Student: What is the target, and where does the binder sit on it?

Tutor: It is an NfeD-like C-terminal domain-containing protein from Pseudonocardiaceae. The site spans a loop rich in proline and arginine, a largely nonpolar strand surface, and a helix bearing a glutamate.

Student: Here is the target sequence: MRAVDRSGAPDDPADPPVREPGRPRRTGAAEQATVHTMHADGSVTLLSDGGVLFDAGAAAVAEGGWRALRPGQRVTVLRRGRVVVAVVHPV

And here is the starting binder, a 116-residue nanobody: QVQLVESGGGLVQPGGRLRLSCAASGFTIRIHLDQWYRQSPGTERELVAAINGGGSYTDYGDSVKGRFTISRDNAKTTVYLEMNSLKPEDTATYYCSAISGIDEYWGRGTQVTVSS

Folding the sequences together gives this model.
Amino acid sequence: MRAVDRSGAPDDPADPPVREPGRPRRTGAAEQATVHTMHADGSVTLLSDGGVLFDAGAAAVAEGGWRALRPGQRVTVLRRGRVVVAVVHPV
Amino acid sequence: QVQLVESGGGLVQPGGRLRLSCAASGFTIRIHLDQWYRQSPGTERELVAAINGGGSYTDYGDSVKGRFTISRDNAKTTVYLEMNSLKPEDTATYYCSAISGIDEYWGRGTQVTVSS
């Protein structure tokens, strides 16, 4: 699928090619990142592998079920558009 | 044995309502994001609605904002799409999608036809 609302990710996956229900595919919404700074409100600042800092809200962090995140920790970030919707365990 | 099963589609008159369900089973990694997509013949698949596992994030396609509502019942591992004020242009196959870990799963779809 060619997404009209690109979030700076030029390689957004095409329209999910799955016309075979139940067969998983690696999501294009996922990327790997590194924890930079944890904030007292439960949010975090993350560092992309390209060296860009970005924030994930406390609700997105809570989706991963973390007790704590630490600087340098690897995580998987799930996005919809420019919104980080979950911070979960790395792959 | 991961499954996503859509139900609740059918034929309805303009202005009508339907409620779609997406029942999830067999996931060993919790679902982080659930989505509804739709596709009509000859068109690209489009996002209809999305909800995260905790329910704190929702999003809607522009053409359905104010008419459709996504919700979830985590005790039943089911996501719903309440569709109100249906229009002929809402006619499509509706697909449920779930992201678990880094994998995206899809159901077989359910047909919604809005015909005057």

Tutor: Numbering runs sequentially along each chain, not by an antibody scheme. All structures and binding effects here are computed rather than measured.

Student: Is I99F predicted to strengthen or weaken binding?

Tutor: To weaken it greatly, so the starting design remains the current lead. In the binder's CDR3, Ile99 rests against target Thr27 and Leu78. With phenylalanine, no reliable binding arrangement emerges, perhaps because the ring is too bulky for that space.

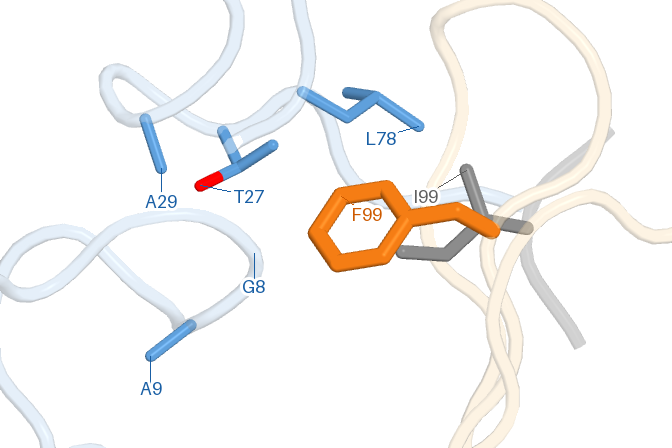
I99F near target Thr27, Ala29 and Leu78, with the old side chain gray, the new one orange and target residues blue. Dashes in these pictures mark polar contacts in a single prediction; only those that persist from model to model count as bonds in the text.

Student: Is N52S worth synthesizing for tighter binding?

Tutor: Likely yes: predicted binding improves, and this mutant becomes the current lead. Ser52 in CDR2 keeps the hydrogen bond and packing that asparagine has with target Glu63, while binder Ser56 gains a hydrogen bond to the same glutamate. The shorter side chain may let the loop close around it.

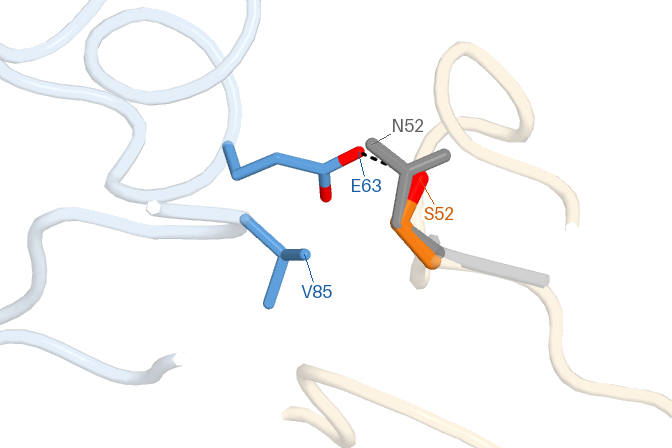
N52S with target Glu63 and Val85.

Student: Gain, loss or no change from G53S/G54S?

Tutor: Essentially no predicted change, so neither is kept. Both CDR2 glycines already bond to target Glu63 through their backbones. Ser53 substitutes a side-chain hydrogen bond and Ser54 adds one, but extra hydroxyls seem to offer little to a glutamate already well supplied with partners.

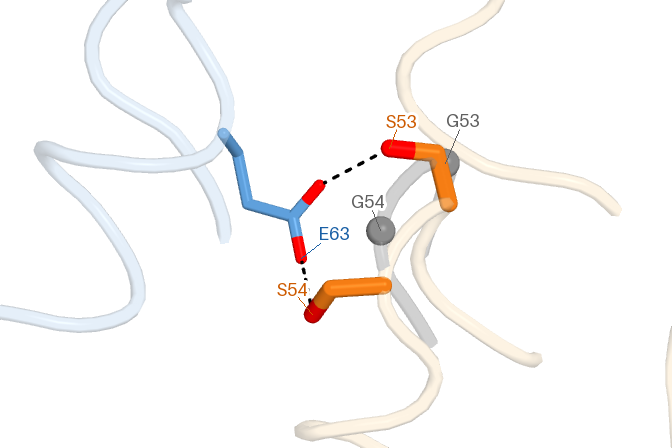
G53S/G54S beside target Glu63.

Student: Should G53L/T58I strengthen or weaken binding?

Tutor: It is predicted to strengthen it, and both changes join the current lead. In CDR2, Leu53 keeps the backbone bond to target Glu63 and Gly55 gains one, while position 58 has no lasting target contact before or after. Binder Arg30, His32 and Ile99 lose contacts with target Glu63, Leu78 and Thr27, respectively. The loop may be better shaped for the glutamate, but neither change can be credited alone.

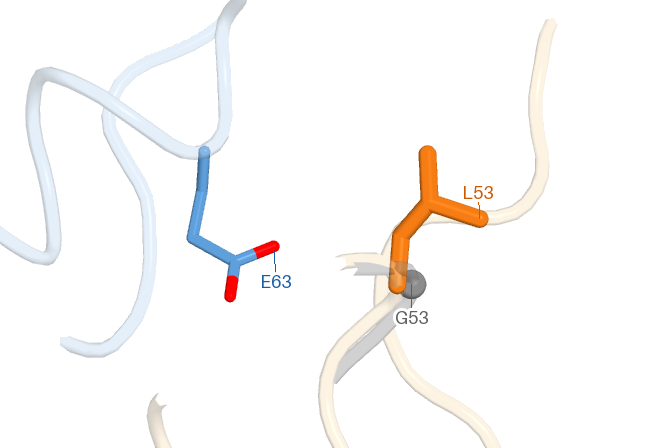
G53L near target Glu63, with the old binder laid onto the new pose.

Student: Would Y57V/D103S be worth making?

Tutor: No, it is predicted to bind far worse. Tyr57 in CDR2 lies across target Arg80, Val83 and Val85, and Asp103 in CDR3 touches target Pro24. The mutant has no convincing placement. Losing the broad aromatic surface is a plausible cause, though either change could be responsible.

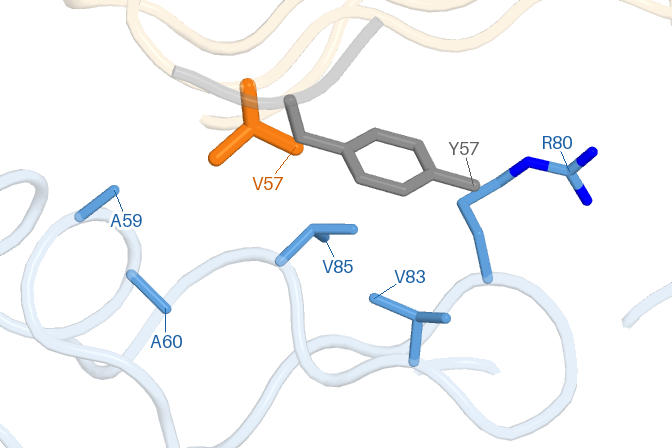
Y57V with target Arg80, Val83 and Val85.

Student: Gain, loss or no change from I99M?

Tutor: A predicted loss. Binder Met99 reaches target Thr27 and Ala29 but gives up isoleucine's contact with target Leu78, which binder His32 now touches. A compact, branched side chain seems to suit this spot better than a long, flexible one.

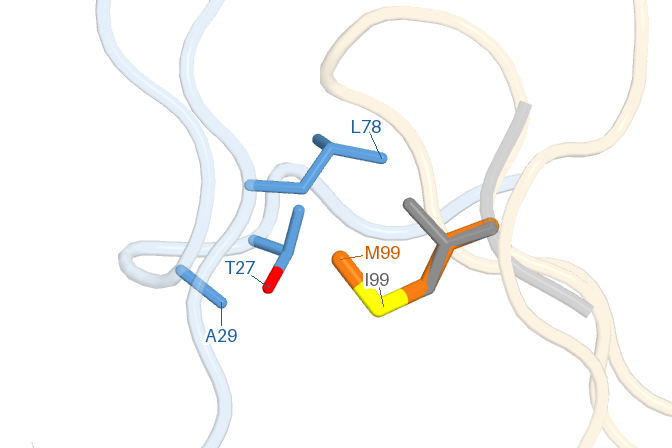
I99M among target Thr27, Ala29 and Leu78.

Student: Is E104Q expected to strengthen or weaken binding?

Tutor: To weaken it sharply. Glu104 in CDR3 makes a backbone-to-backbone hydrogen bond with target Arg25, and the mutant cannot be placed with confidence. Glutamine could make the same bond, so that contact doesn't explain it. The negative charge may matter beside this arginine-rich loop.

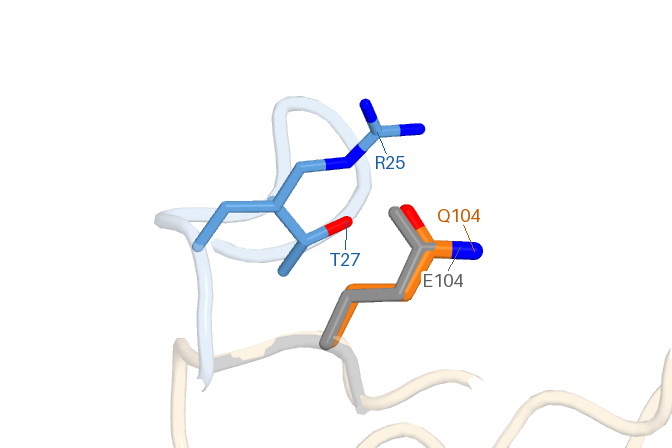
E104Q laid onto the earlier design's pose, near target Arg25 and Thr27.

Student: Is S52D worth synthesizing?

Tutor: No, computed binding is much worse. Binder Ser52 hydrogen-bonds to target Glu63, whereas aspartate yields no dependable complex. Replacing a hydroxyl donor with a carboxylate probably sets two negative charges against each other.

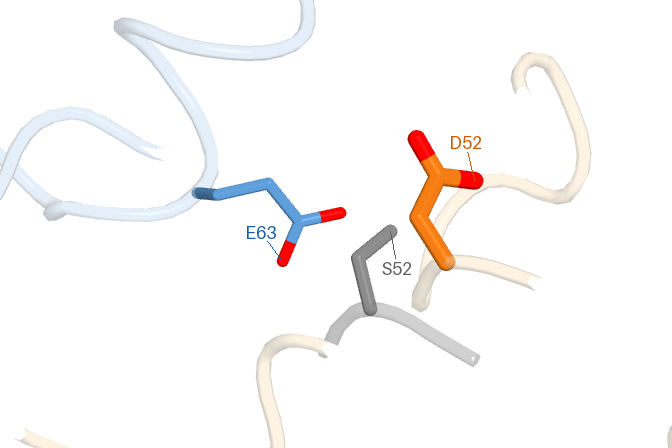
S52D beside target Glu63.

Student: Gain, loss or no change from S56G?

Tutor: A loss, by prediction. Binder Ser56 holds target Glu63 through both backbone and side chain, and glycine keeps only the backbone bond. Binder His32 gains packing with target Leu78, and binder Trp106 a backbone bond with target Gly22, but these apparently don't make up for the hydroxyl.

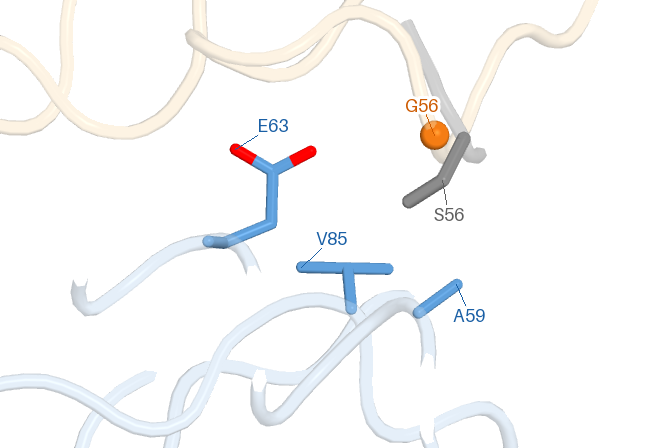
S56G with target Ala59, Glu63 and Val85.

Student: Does Y105M strengthen or weaken predicted binding?

Tutor: Predicted binding weakens. Tyr105 in CDR3 covers target Gly22 and Pro24, while methionine reaches only Pro24. Binder His32, Ile99 and Glu104 pick up contacts elsewhere, yet a flat ring may simply fit this glycine and proline surface better.

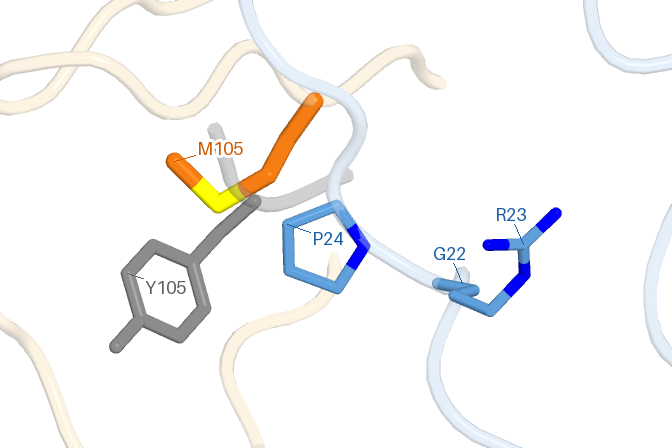
Y105M alongside target Gly22, Arg23 and Pro24.

Student: If I want tighter binding, is G101L worth making?

Tutor: Probably not; predicted binding is about the same, so glycine stays. Gly101 in CDR3 only grazes the target, whereas leucine settles against target Thr76, Val88 and Val91. The binder shifts, gaining Trp106's bond to target Gly22, but its Leu53, Ile99 and Ile102 lose contacts with target Glu63, Leu78 and Ala30, respectively. The gains and losses appear to cancel.

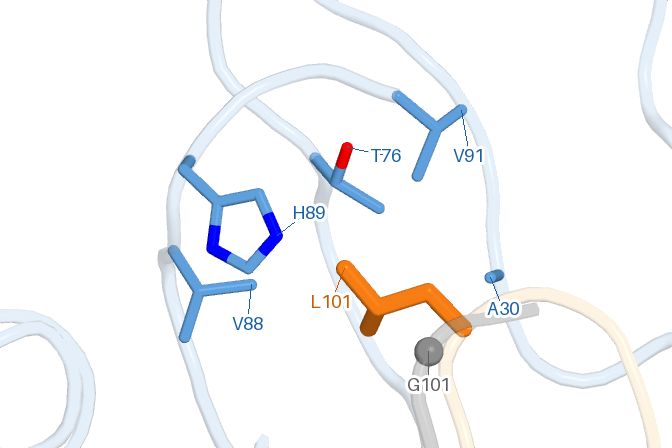
G101L with target Ala30, Thr76, Val88 and Val91.

Student: Gain, loss or no change from S56E?

Tutor: A large predicted loss. Binder Glu56 touches target Ala59 but forfeits serine's hydrogen bonds to target Glu63, and binder Gly55 loses its bond there too. As at position 52, charge repulsion is a likely reason.

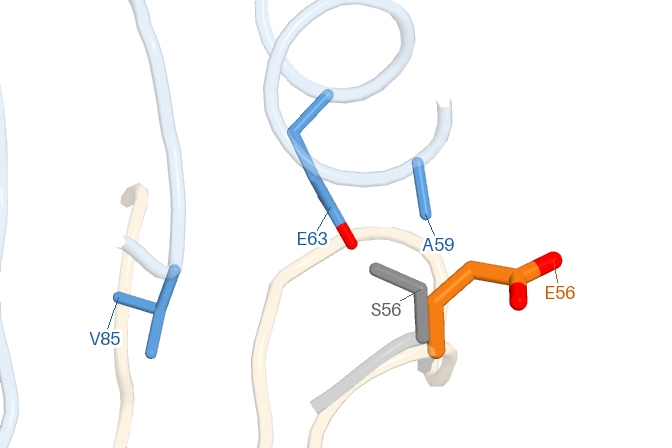
S56E near target Ala59, Glu63 and Val85.

Student: Is I99K/Y105F predicted to strengthen or weaken binding?

Tutor: To weaken it severely. In the current lead, Ile99 meets target Leu78 and Tyr105 meets target Gly22 and Pro24; the mutant finds no well-defined position. Putting a charge against leucine looks costly, but the loss of tyrosine's hydroxyl cannot be judged separately.

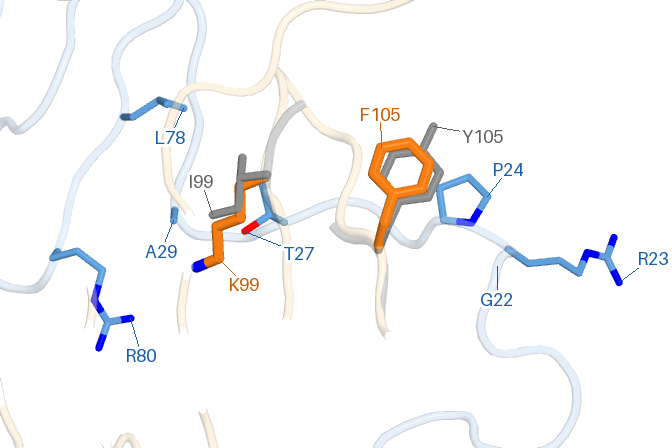
I99K/Y105F laid onto the earlier design's pose, with target Gly22, Pro24, Thr27 and Leu78.

Student: Is Y105L a candidate for synthesis?

Tutor: No, it is expected to bind worse. Like tyrosine, binder Leu105 touches target Gly22 and Pro24. The binder moves, its His32 meeting target Leu78 and its Glu104 bonding to target Thr27. These contacts don't explain the drop, though together with Y105M it suggests a preference for the ring.

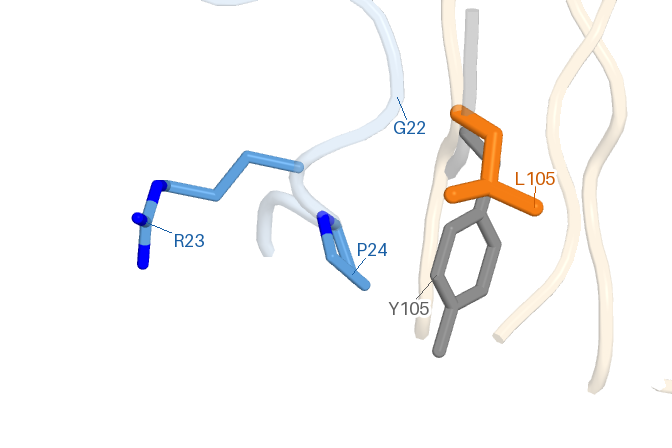
Y105L alongside target Gly22, Arg23 and Pro24.

Student: Gain, loss or no change from I102M/E104T?

Tutor: A large computed loss. Binder Ile102 nestles among target Arg26, Ala30 and Val91, and the backbones of binder Ile102 and Glu104 pair with target Thr27 and Arg25. The mutant gives no trustworthy arrangement. Altered packing, the missing charge, or both may unsettle this stretch of CDR3.

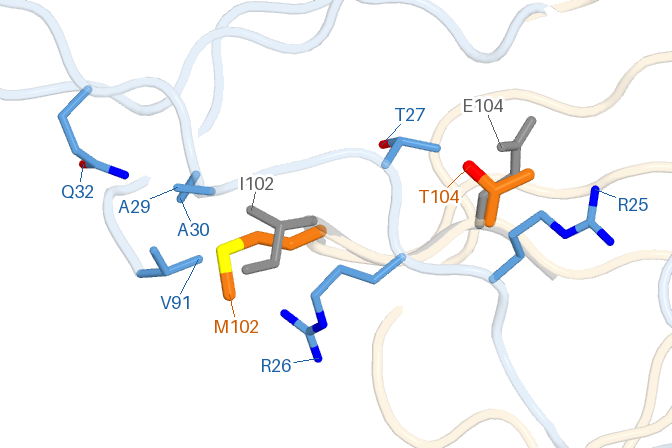
I102M/E104T with target Arg25, Arg26, Thr27, Ala30 and Val91.

Student: Would S52G strengthen or weaken binding?

Tutor: It is predicted to weaken it greatly. Glycine removes the binder hydroxyl that bonds to target Glu63, and the complex can no longer be modelled confidently. Smallness alone seems insufficient here: the position appears to need a short hydrogen-bond donor.

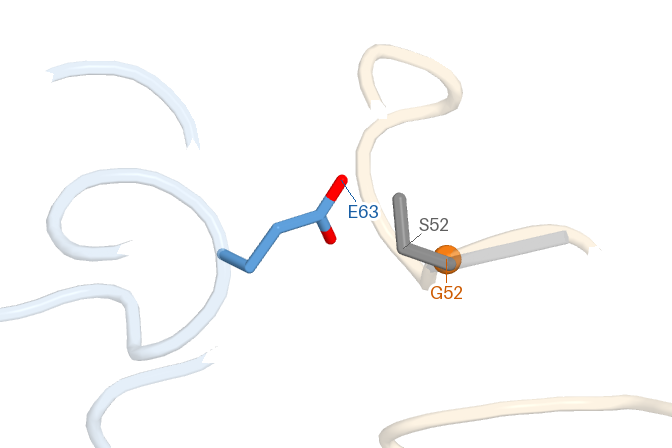
S52G beside target Glu63.

Student: Is D103L worth synthesizing?

Tutor: Likely yes: it is predicted to bind better and becomes the current lead. Binder Leu103 keeps aspartate's contact with target Pro24 and adds target Arg26, while binder Ile99 regains target Thr27. An acid might seem the natural neighbor for arginine, but Asp103 shows no salt bridge. Leucine probably suits the proline ring and arginine's hydrocarbon stem.

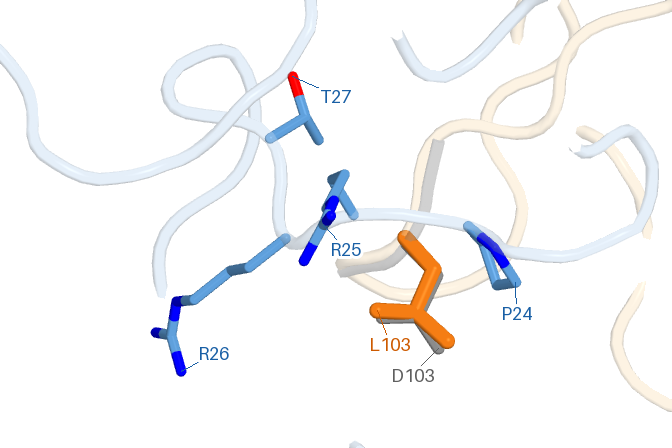
D103L with target Pro24, Arg25, Arg26 and Thr27.

Student: Gain, loss or no change from S56K/Y57I?

Tutor: A heavy predicted loss. Binder Ser56 bonds to target Glu63, and binder Tyr57 covers target Arg80, Val83 and Val85; the mutant has no credible bound position. Lysine may be too long despite its complementary charge, or isoleucine may be a poor substitute for the ring.

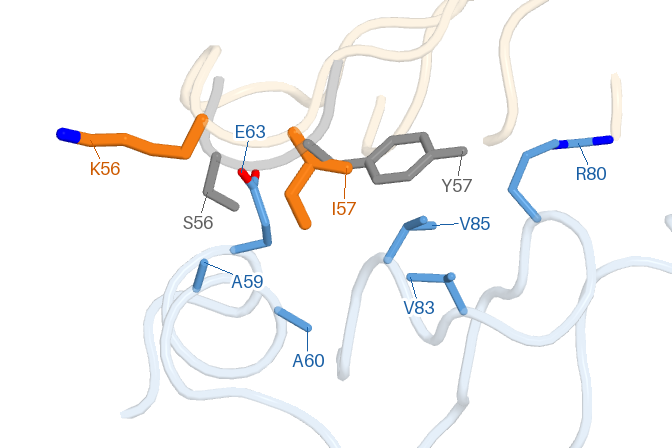
S56K/Y57I with target Glu63, Arg80, Val83 and Val85.

Student: Is H32Y/L33G predicted to strengthen or weaken binding?

Tutor: To weaken it greatly, so the current lead stands. In CDR1, Tyr32 keeps histidine's contact with target Val88 but not Leu78. Gly33 loses leucine's packing against target Arg80 and Val85, merely brushing Leu78. Binder Tyr37 also loses its bond to target Arg80, and binder Ser52 its packing with target Glu63. Poorer coverage of the strands is a likely cause, though each change's share is unknown.

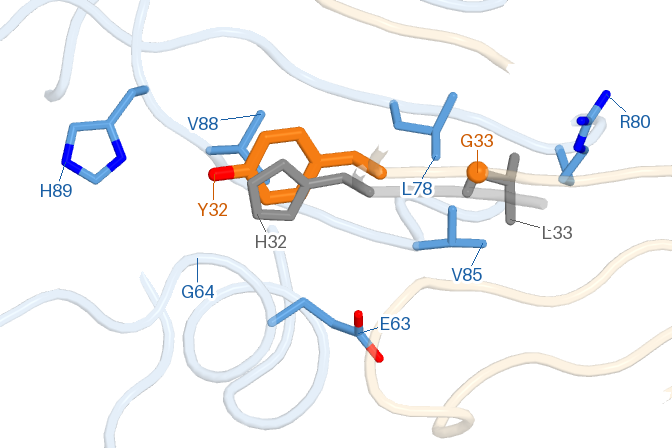
H32Y/L33G with target Leu78, Arg80, Val85 and Val88.

Student: Which design comes out best overall?

Tutor: The one carrying N52S/G53L/T58I/D103L. It is predicted to bind far better than the start, with moderate confidence in its modelled interface. Its sequence is: QVQLVESGGGLVQPGGRLRLSCAASGFTIRIHLDQWYRQSPGTERELVAAISLGGSYIDYGDSVKGRFTISRDNAKTTVYLEMNSLKPEDTATYYCSAISGILEYWGRGTQVTVSS

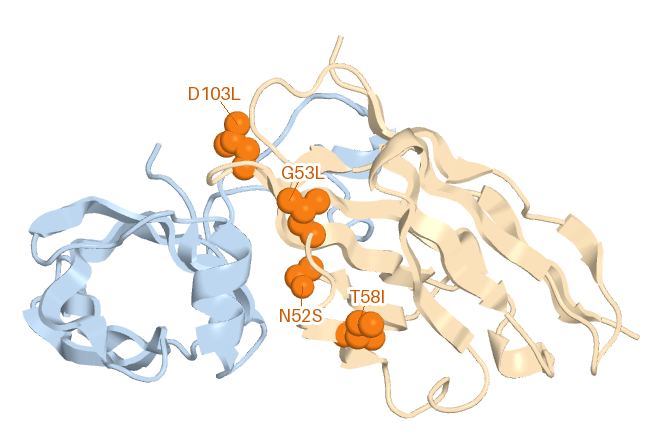
The final complex, with the target pale blue, the binder pale orange and the N52S/G53L/T58I/D103L side chains as orange spheres.

Student: So what does this target want from a binder?

Tutor: Around target Glu63, the predictions favor a CDR2 loop that offers backbone hydrogen bonds from positions 53 to 56 and small hydroxyl side chains at 52 and 56. Binder Leu53 and Ile58 are favored as a pair.

On the target's strands, they favor keeping binder His32, Leu33 and aromatic Tyr57 over the surface formed by target Leu78, Arg80 and the nearby valines, with binder Gln35 and Tyr37 bonding to that arginine. Evidence here comes only from contacts and paired changes.

In CDR3, they favor branched, nonpolar Ile99 and Leu103, acidic Glu104 and aromatic Tyr105, with Ile102 retained for its packing and backbone pairing to the target loop.

They disfavor acids or glycine at binder positions 52 and 56, larger or longer side chains at 99, removing the charge at 104, and trading the ring at 105 for an aliphatic chain. New contacts are no guarantee of better predicted binding when they displace existing ones.